Side-chain substitutions in a minibinder against a Corynebacterium SCP domain protein

An arginine at the start of a helix marks one side of the binding site on the target, a bacterial SCP orthologue domain-containing protein from Corynebacterium argentoratense. The site also takes in a pair of prolines, an alanine-rich strand and a loop bearing another arginine. The binder is a helical miniprotein of 91 residues. All complexes described here are computer models, and the binding outcomes drawn from them are predictions, not measurements.

Target sequence: MSAHNTPSINQQVASWARGAAETPSRSLLASAVRETVAYAASLRPGKSVELRVPPFAAAQLIDGPAHKRGTPPNVVEISPKDWILCVLGEQTINDAASASLSGTRAGEVQSVLDHMAG

Starting binder, the first lead: MEYGITLQEIYEDLQKLAEYVLYGAGAKNEEESLKLFEKIFKGYFEYVVKRMIEEGFSEEEIKRRVKFIFSVYENQKLIIIEKWEKKRAAQ

Predicted structure:
């Protein structure tokens, strides 16, 4: 996947995520998170991992065995700020302070992030 | 399909409800929009909790999902407020 297919991140959102600018408007931040989460899900579609970026987005991604009813087997929950830093390639999902990974395949979100940064 | 209800589906449903409140229901002002959204959310929330219990979600996961659902609800309320503020500023 070429890097020019990755959604552009608004510079105010990026600067804010780096700690260099004020919080963007809620609408601008919500759009940035939703667009990047949707793009991540498009790169590896599936229902094996649930990605949660409260309060702006949630998505299923990454193919694998059918998710059974009840509690999802693989979950990533991460703050909007840390999610944006991961999308920018400035930290990994495992290094993100707010990230909570549950399940043996949750870490595979990093393979998607690698394509988004590149 | 035999998949249980997902947070993605719940998130998408809440977005659609907020859009309906803003653009489909004929609300005349911010207060009317927020009252309607609260009313619809309460019914939807009861439905979703019932679904999760019936589908065998653990109590721990239901609690985590409830926190997420309320955070989305509160965010959608703030978006509704922002949309009305922009309408007023543009007149």
């Amino acid at each position: 996947m070429s890097a020019h297919n990755t959604p552009s991140i608004n510079q105010q959102v990026a600067s804010w995520a780096r700690g260099a600018a004020e919080t963007p408007s809620r609408s601008l931040l919500a759009s940035a998170v939703r667009e990047t989460v949707a793009y991540a899900a498009s790169l590896r579609p599936g229902k094996s991992v649930e990605l949660r970026v409260p309060p702006f987005a949630a998505a299923q991604l990454i193919d694998g065995p059918a998710h059974k009813r009840g509690t999802p087997p693989n979950v990533v929950e991460i703050s909007p700020k840390d999610w944006i830093l991961c999308v920018l390639g400035e930290q990994t999902i495992n290094d993100a302070a707010s990230a909570s990974l549950s399940g043996t395949r949750a870490g595979e979100v990093q393979s998607v992030l690698d394509h988004m940064a590149g | 399909m035999e998949y249980g209800i997902t947070l993605q589906e719940i998130y998408e449903d809440l977005q659609k409800l907020a859009e309906y409140v803003l653009y489909g229901a004929g609300a005349k002002n911010e207060e009317e929009s927020l009252k309607l959204f609260e009313k619809i959310f309460k019914g939807y929330f009861e439905y979703v909790v019932k679904r999760m219990i019936e589908e065998g979600f653990s109590e721990e996961e239901i609690k985590r999902r409830v926190k997420f659902i309320f955070s989305v609800y509160e965010n959608q309320k703030l978006i509704i407020i922002e949309k009305w503020e922009k309408k007023r500023a543009a007149q």

Round 1. With lysine in place of Glu55, in the binder's second helix, the design is predicted to bind far more weakly. The glutamate lies against target Arg69, whereas the lysine variant cannot be placed reliably on the target. Repulsion between the new positive charge and the arginine is a likely cause, and Glu55 stays.

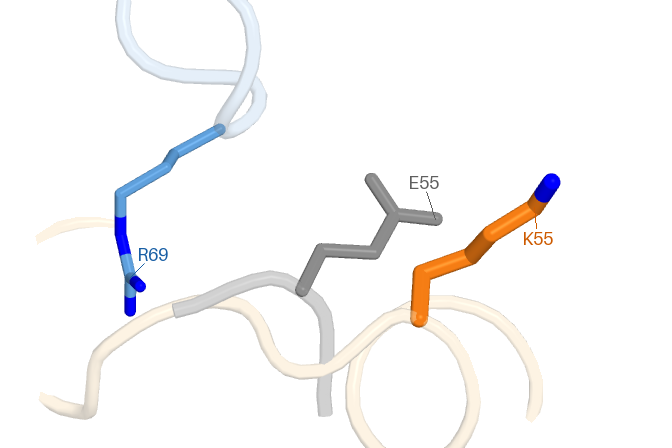
Lysine in place of binder Glu55 beside target Arg69, with the old side chain gray, the new one orange and the target's residues blue. Throughout, dashed lines are the polar contacts of just the one model drawn; a bond that most other predictions lack is treated as absent in the text.

Round 2. Aspartate in place of Leu78, in the binder's third helix, is disfavored by the calculation. Leucine rests against target Arg26, and with aspartate no dependable binding arrangement emerges. An acid might seem a natural partner for arginine, but this position probably needs a nonpolar surface against the arginine's hydrocarbon stem. Leu78 is retained.

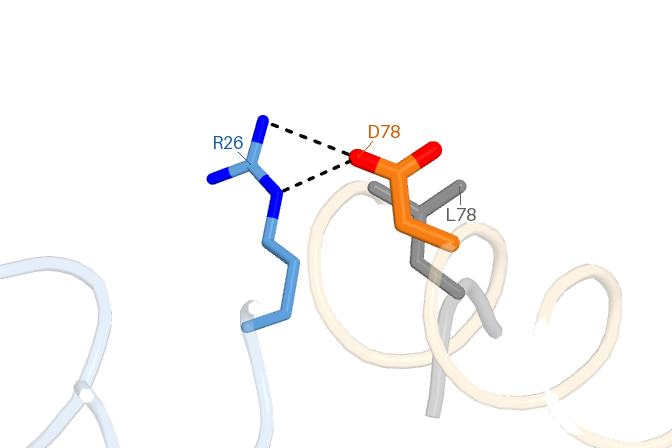
Aspartate in place of binder Leu78, shown with target Arg26.

Round 3. Methionine in place of Tyr3, in the binder's N-terminal loop, leaves predicted binding about the same. Tyrosine contacts target Lys47, Ala66 and His67, while methionine keeps only Ala66, and binder Phe57 loses touch with target Thr71. These contacts appear to contribute little, and the current lead keeps its tyrosine.

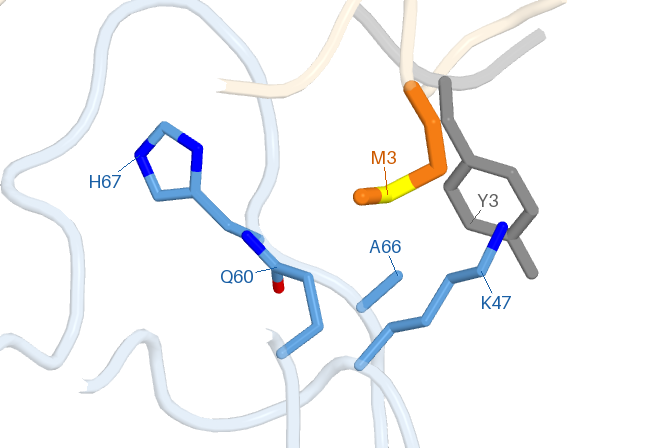
Methionine in place of binder Tyr3, with target Lys47, Gln60, Ala66 and His67.

Round 4. Methionine in place of Ser71, in the binder's third helix, is expected to help. Serine only grazes target Pro54 and Pro55, whereas methionine settles against Pro55, plausibly because a long nonpolar side chain suits the proline ring. The binder also shifts: its Tyr11 gains contact with target Pro55 and Ala58, and its Gln15 with target Arg34. In exchange, binder Tyr3 leaves target Lys47, binder Thr6 leaves target Gln60, and the backbone of binder Leu7 loses its hydrogen bond to target Glu50. This variant becomes the current lead.

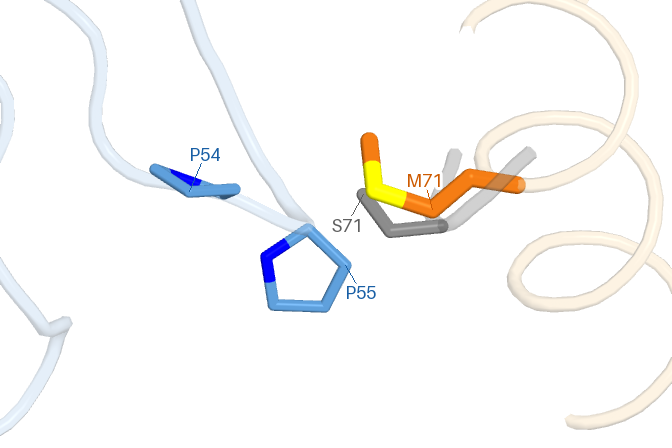
Methionine in place of binder Ser71, with target Pro54 and Pro55.

Round 5. Lysine in place of Glu61, early in the binder's third helix, is strongly disfavored by the calculation. In the current lead, the glutamate forms a salt bridge with target Arg69 and touches Gly70. The lysine variant has no trustworthy position on the target, consistent with the loss of that attraction, and it is set aside.

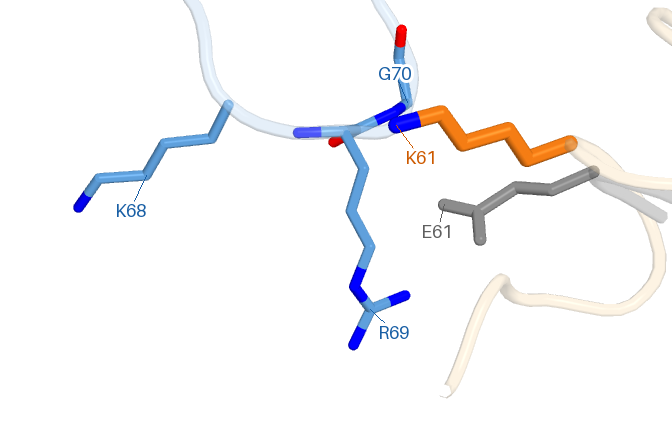
Lysine in place of binder Glu61, overlaid on the earlier design's pose, with target Lys68, Arg69 and Gly70.

Round 6. Phenylalanine in place of Gln8, in the binder's first helix, is expected to hurt considerably. Both side chains lie against target Ala58 and Ala59, but only glutamine hydrogen-bonds to the backbone of target Gln60. The ring has no polar group to offer that backbone, which probably explains the loss. Gln8 stays.

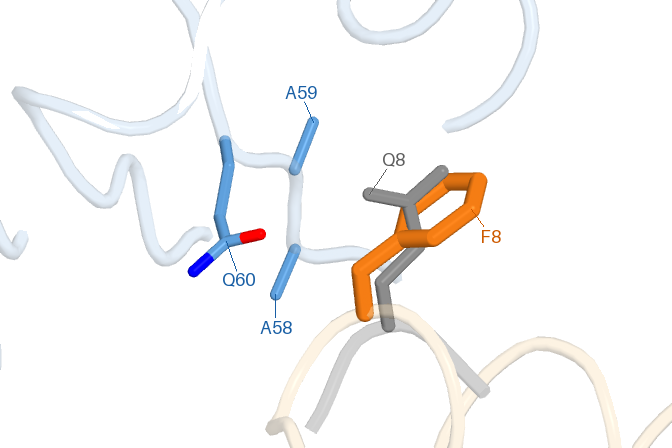
Phenylalanine in place of binder Gln8, with target Ala58, Ala59 and Gln60.

Round 7. With glutamine in place of Glu61, the binder is predicted to bind much more weakly. Glutamine has nearly the shape of glutamate but cannot form the salt bridge to target Arg69, and the modeled complex becomes uncertain. Together with round 5, this suggests that the negative charge itself matters, since removing it is damaging even without a reversal. The current lead keeps Glu61.

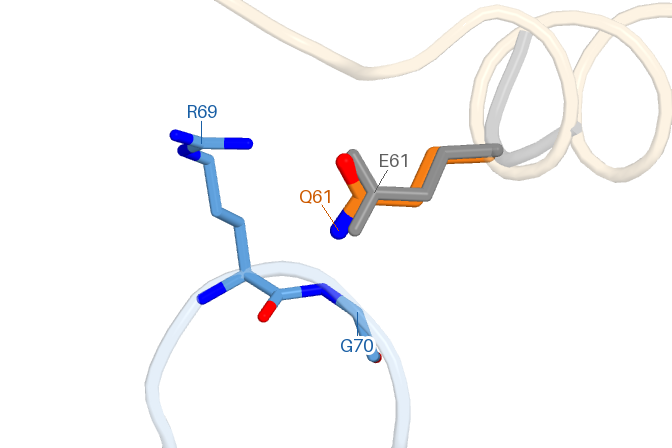
Glutamine in place of binder Glu61, overlaid on the earlier design's pose, with target Arg69 and Gly70.

Round 8. Methionine in place of binder Gln8 is heavily disfavored by the calculation. It keeps the contact with target Ala59 but gives up Ala58 and the hydrogen bond to the Gln60 backbone. Elsewhere, binder Lys86 loses its hydrogen bond to target Ser25. A flexible nonpolar chain thus fares poorly, as the rigid ring does, pointing to glutamine's amide as the important feature. The substitution is dropped.

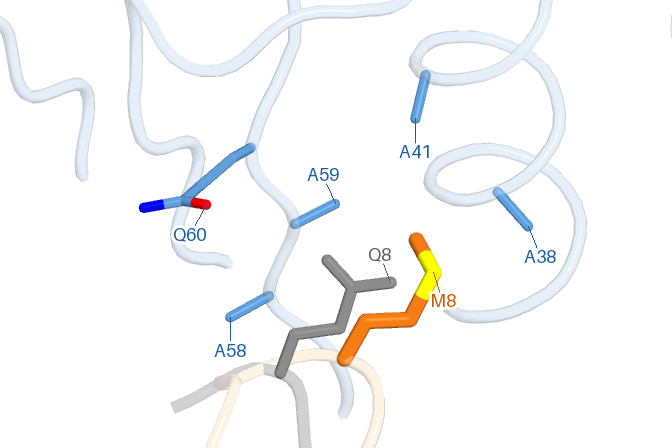
Methionine in place of binder Gln8, with target Ala38, Ala41, Ala58, Ala59 and Gln60.

Round 9. Alanine in place of Lys86, late in the binder's third helix, makes little difference to predicted binding. Lysine hydrogen-bonds to target Ser25 and Ser27, while alanine makes no lasting contact. Those bonds seem dispensable, perhaps because water can satisfy the serines equally well. The current lead is unchanged.

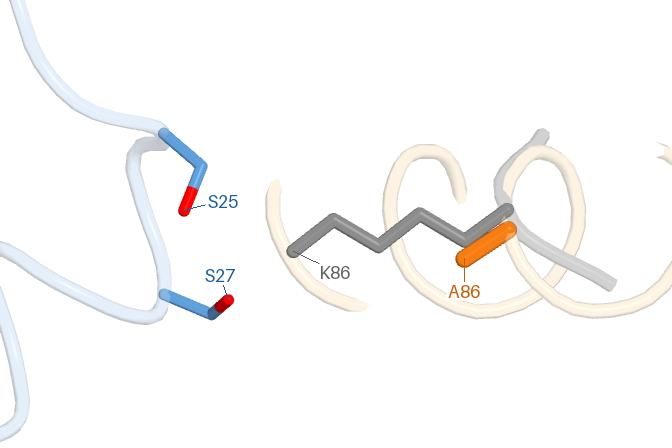
Alanine in place of binder Lys86, with target Ser25 and Ser27.

Round 10. With glutamate in place of Arg64, in its third helix, the binder is predicted to bind more tightly. Neither residue touches the target consistently, so direct contacts do not explain the gain. One possibility is that a more negative binder better complements this arginine-rich site at a distance. Glu64 joins Met71 in the current lead.

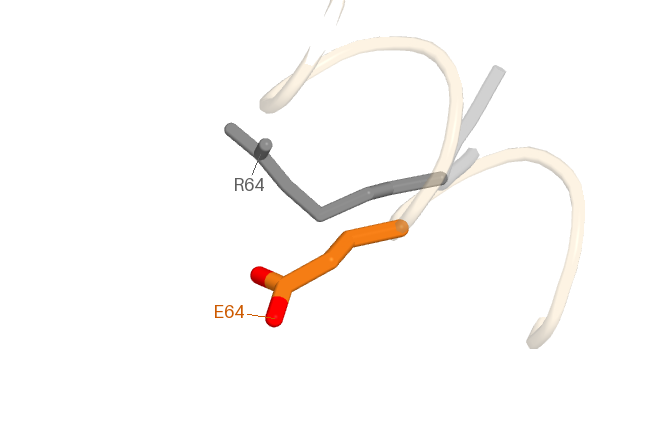
Glutamate in place of binder Arg64, with no target residue near enough to be drawn.

Round 11. Lysine in place of Ile79, in the binder's third helix, is expected to hurt badly. Isoleucine, like neighboring Leu78, sits against target Arg26, and the lysine variant yields no well-defined complex. The substitution probably both removes a nonpolar support and brings like charges together. Ile79 is kept.

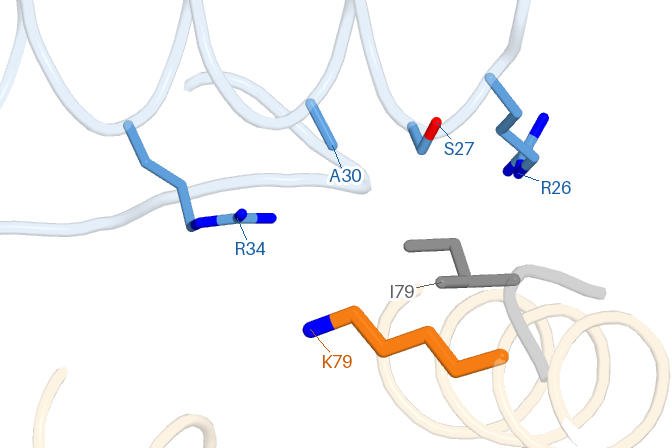
Lysine in place of binder Ile79, with target Arg26, Ser27, Ala30 and Arg34.

Round 12. Tyrosine in place of binder Lys86 is neither favored nor disfavored by the calculation. Tyrosine preserves a hydrogen bond to target Ser25 but not the one to Ser27. As with alanine in round 9, the position appears tolerant of changes in size and charge, and lysine remains.

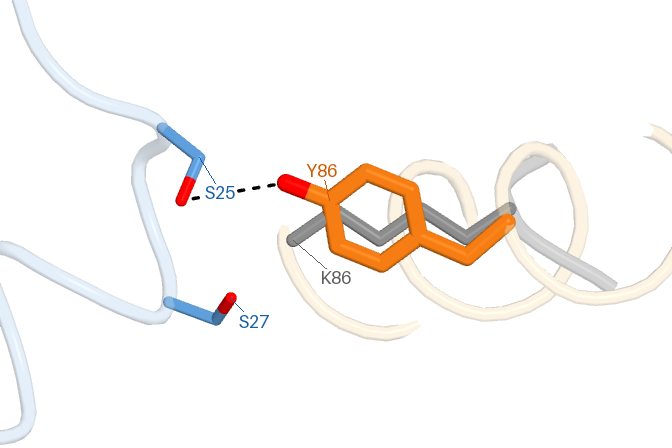
Tyrosine in place of binder Lys86, with target Ser25 and Ser27.

Round 13. Lysine in place of Glu82, in the binder's third helix, gives a design predicted to bind far more weakly. The glutamate nestles against target Ser25 and Arg26, hydrogen-bonding to the backbone of Arg26 and Ser27 and to the Ser27 side chain. With lysine, the binder's placement is unresolved. Exposed backbone NH groups at the start of a helix generally welcome a carboxylate, a role that lysine presumably cannot fill. Glu82 stays.

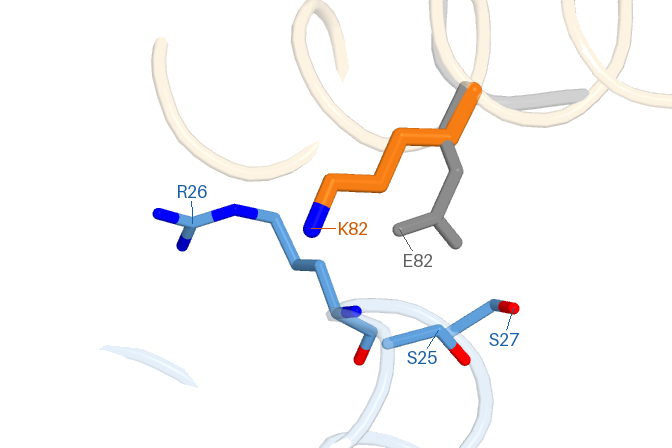
Lysine in place of binder Glu82, overlaid on the earlier design's pose, with target Ser25, Arg26 and Ser27.

Round 14. Methionine in place of Tyr11, in the binder's first helix, is expected to have little effect. Both residues cover target Pro55, Phe56, Ala57 and Ala58, although in the variant binder Asn75 loses its hydrogen bond to the Pro55 backbone. Nonpolar bulk seems sufficient here, with or without an aromatic ring. The current lead retains Tyr11.

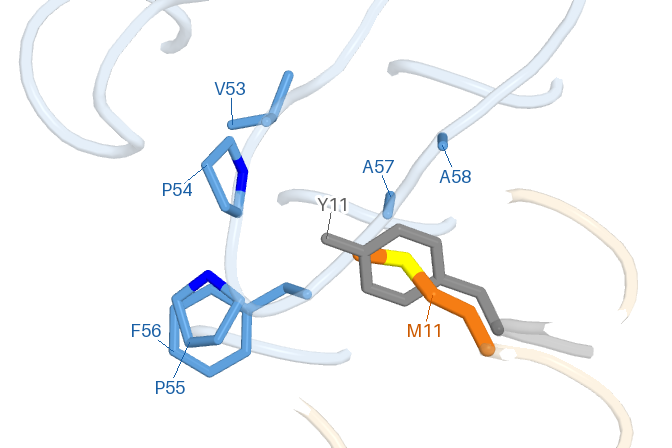
Methionine in place of binder Tyr11, with the target stretch from Val53 to Ala58.

Round 15. With methionine in place of Phe57, in the loop between the binder's second and third helices, predicted binding is essentially unchanged. Phenylalanine leans on target Arg69, which methionine only brushes, and binder Asn75 again loses its bond to the backbone of target Pro55. Neither interaction appears decisive, and the substitution is not carried forward.

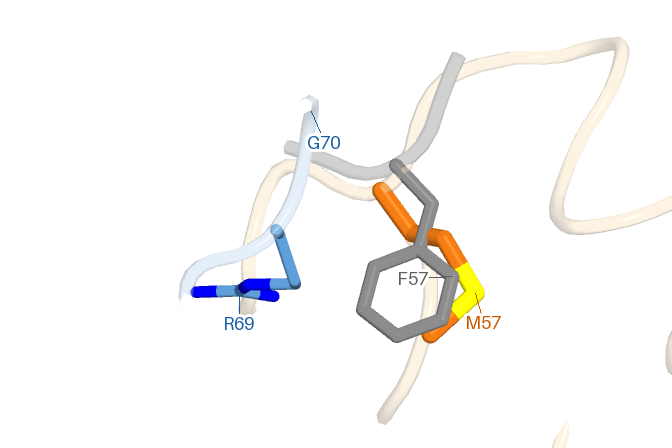
Methionine in place of binder Phe57, with target Arg69 and Gly70.

Round 16. Tryptophan in place of Phe68, in the binder's third helix, is strongly favored by the calculation. Phenylalanine contacts target Arg52, Pro54 and Ala58 in the starting design but has no persistent partner in the current lead. Tryptophan makes glancing contact with Arg52, and binder Leu7 gains contact with Ala58. The larger ring may help seat the neighboring side chains, though such modest changes do not fully explain so large a gain. Trp68 enters the current lead.

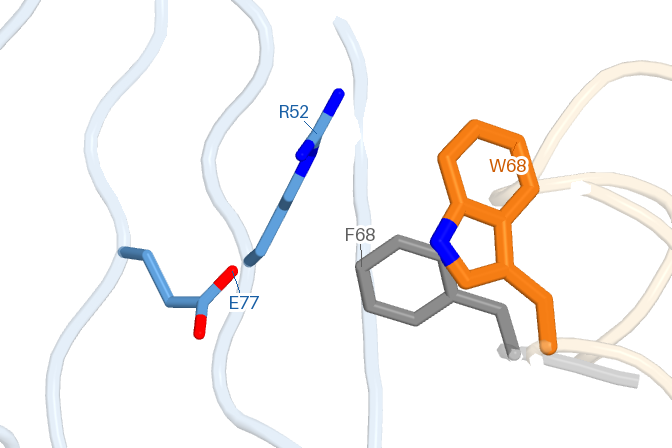
Tryptophan in place of binder Phe68, with target Arg52 and Glu77.

Round 17. Tyrosine in place of Lys83, in the binder's third helix, is expected neither to help nor to hurt. Lysine only just reaches target Ser27, and tyrosine holds no regular contact, so the position seems peripheral. Lys83 stays.

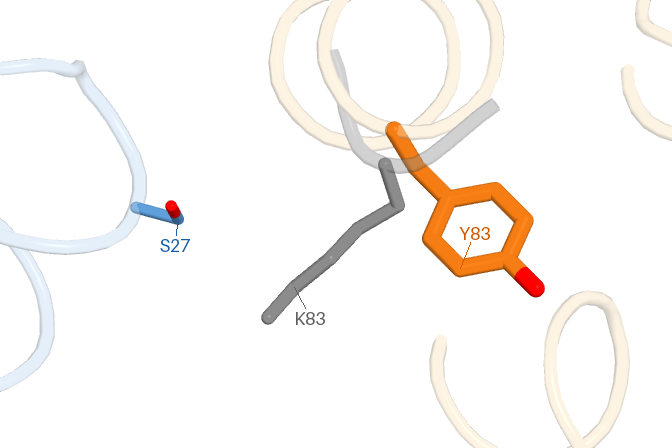
Tyrosine in place of binder Lys83, with target Ser27.

The best design overall is the lead from round 16, which carries Glu64, Trp68 and Met71. It is predicted to bind far more tightly than the starting design, and its interface is modeled with confidence.

Final binder: MEYGITLQEIYEDLQKLAEYVLYGAGAKNEEESLKLFEKIFKGYFEYVVKRMIEEGFSEEEIKERVKWIFMVYENQKLIIIEKWEKKRAAQ

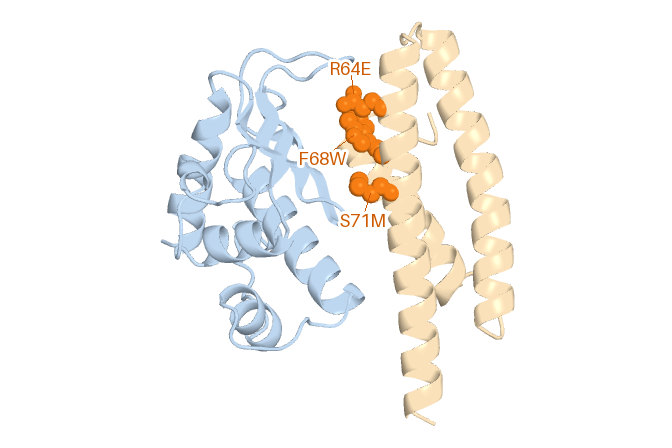
The whole final complex, with the target pale blue, the binder pale orange and the side chains that differ from the start as orange spheres.

Against this target, the predictions favor a binder that surrounds target Arg26 with both nonpolar and polar partners. Binder Leu78 and Ile79 lie along the arginine, Asn75 hydrogen-bonds to it, and Glu82 engages the backbone at the start of its helix. Along the target's strand, they favor glutamine at binder position 8 for its bond to the Gln60 backbone, and a bulky residue such as tyrosine or methionine at position 11. Methionine at binder position 71 covers the target's prolines, and tryptophan is preferred to phenylalanine at 68. Glutamate is favored at binder positions 61 and 64, although neither is among the direct contacts of the final model.

The calculations argue against lysine at binder positions 55, 61, 79 and 82, a neutral amide at 61, aspartate at 78 and nonpolar replacements at 8. Binder positions 3, 57, 83 and 86 accept the substitutions tried with little predicted change.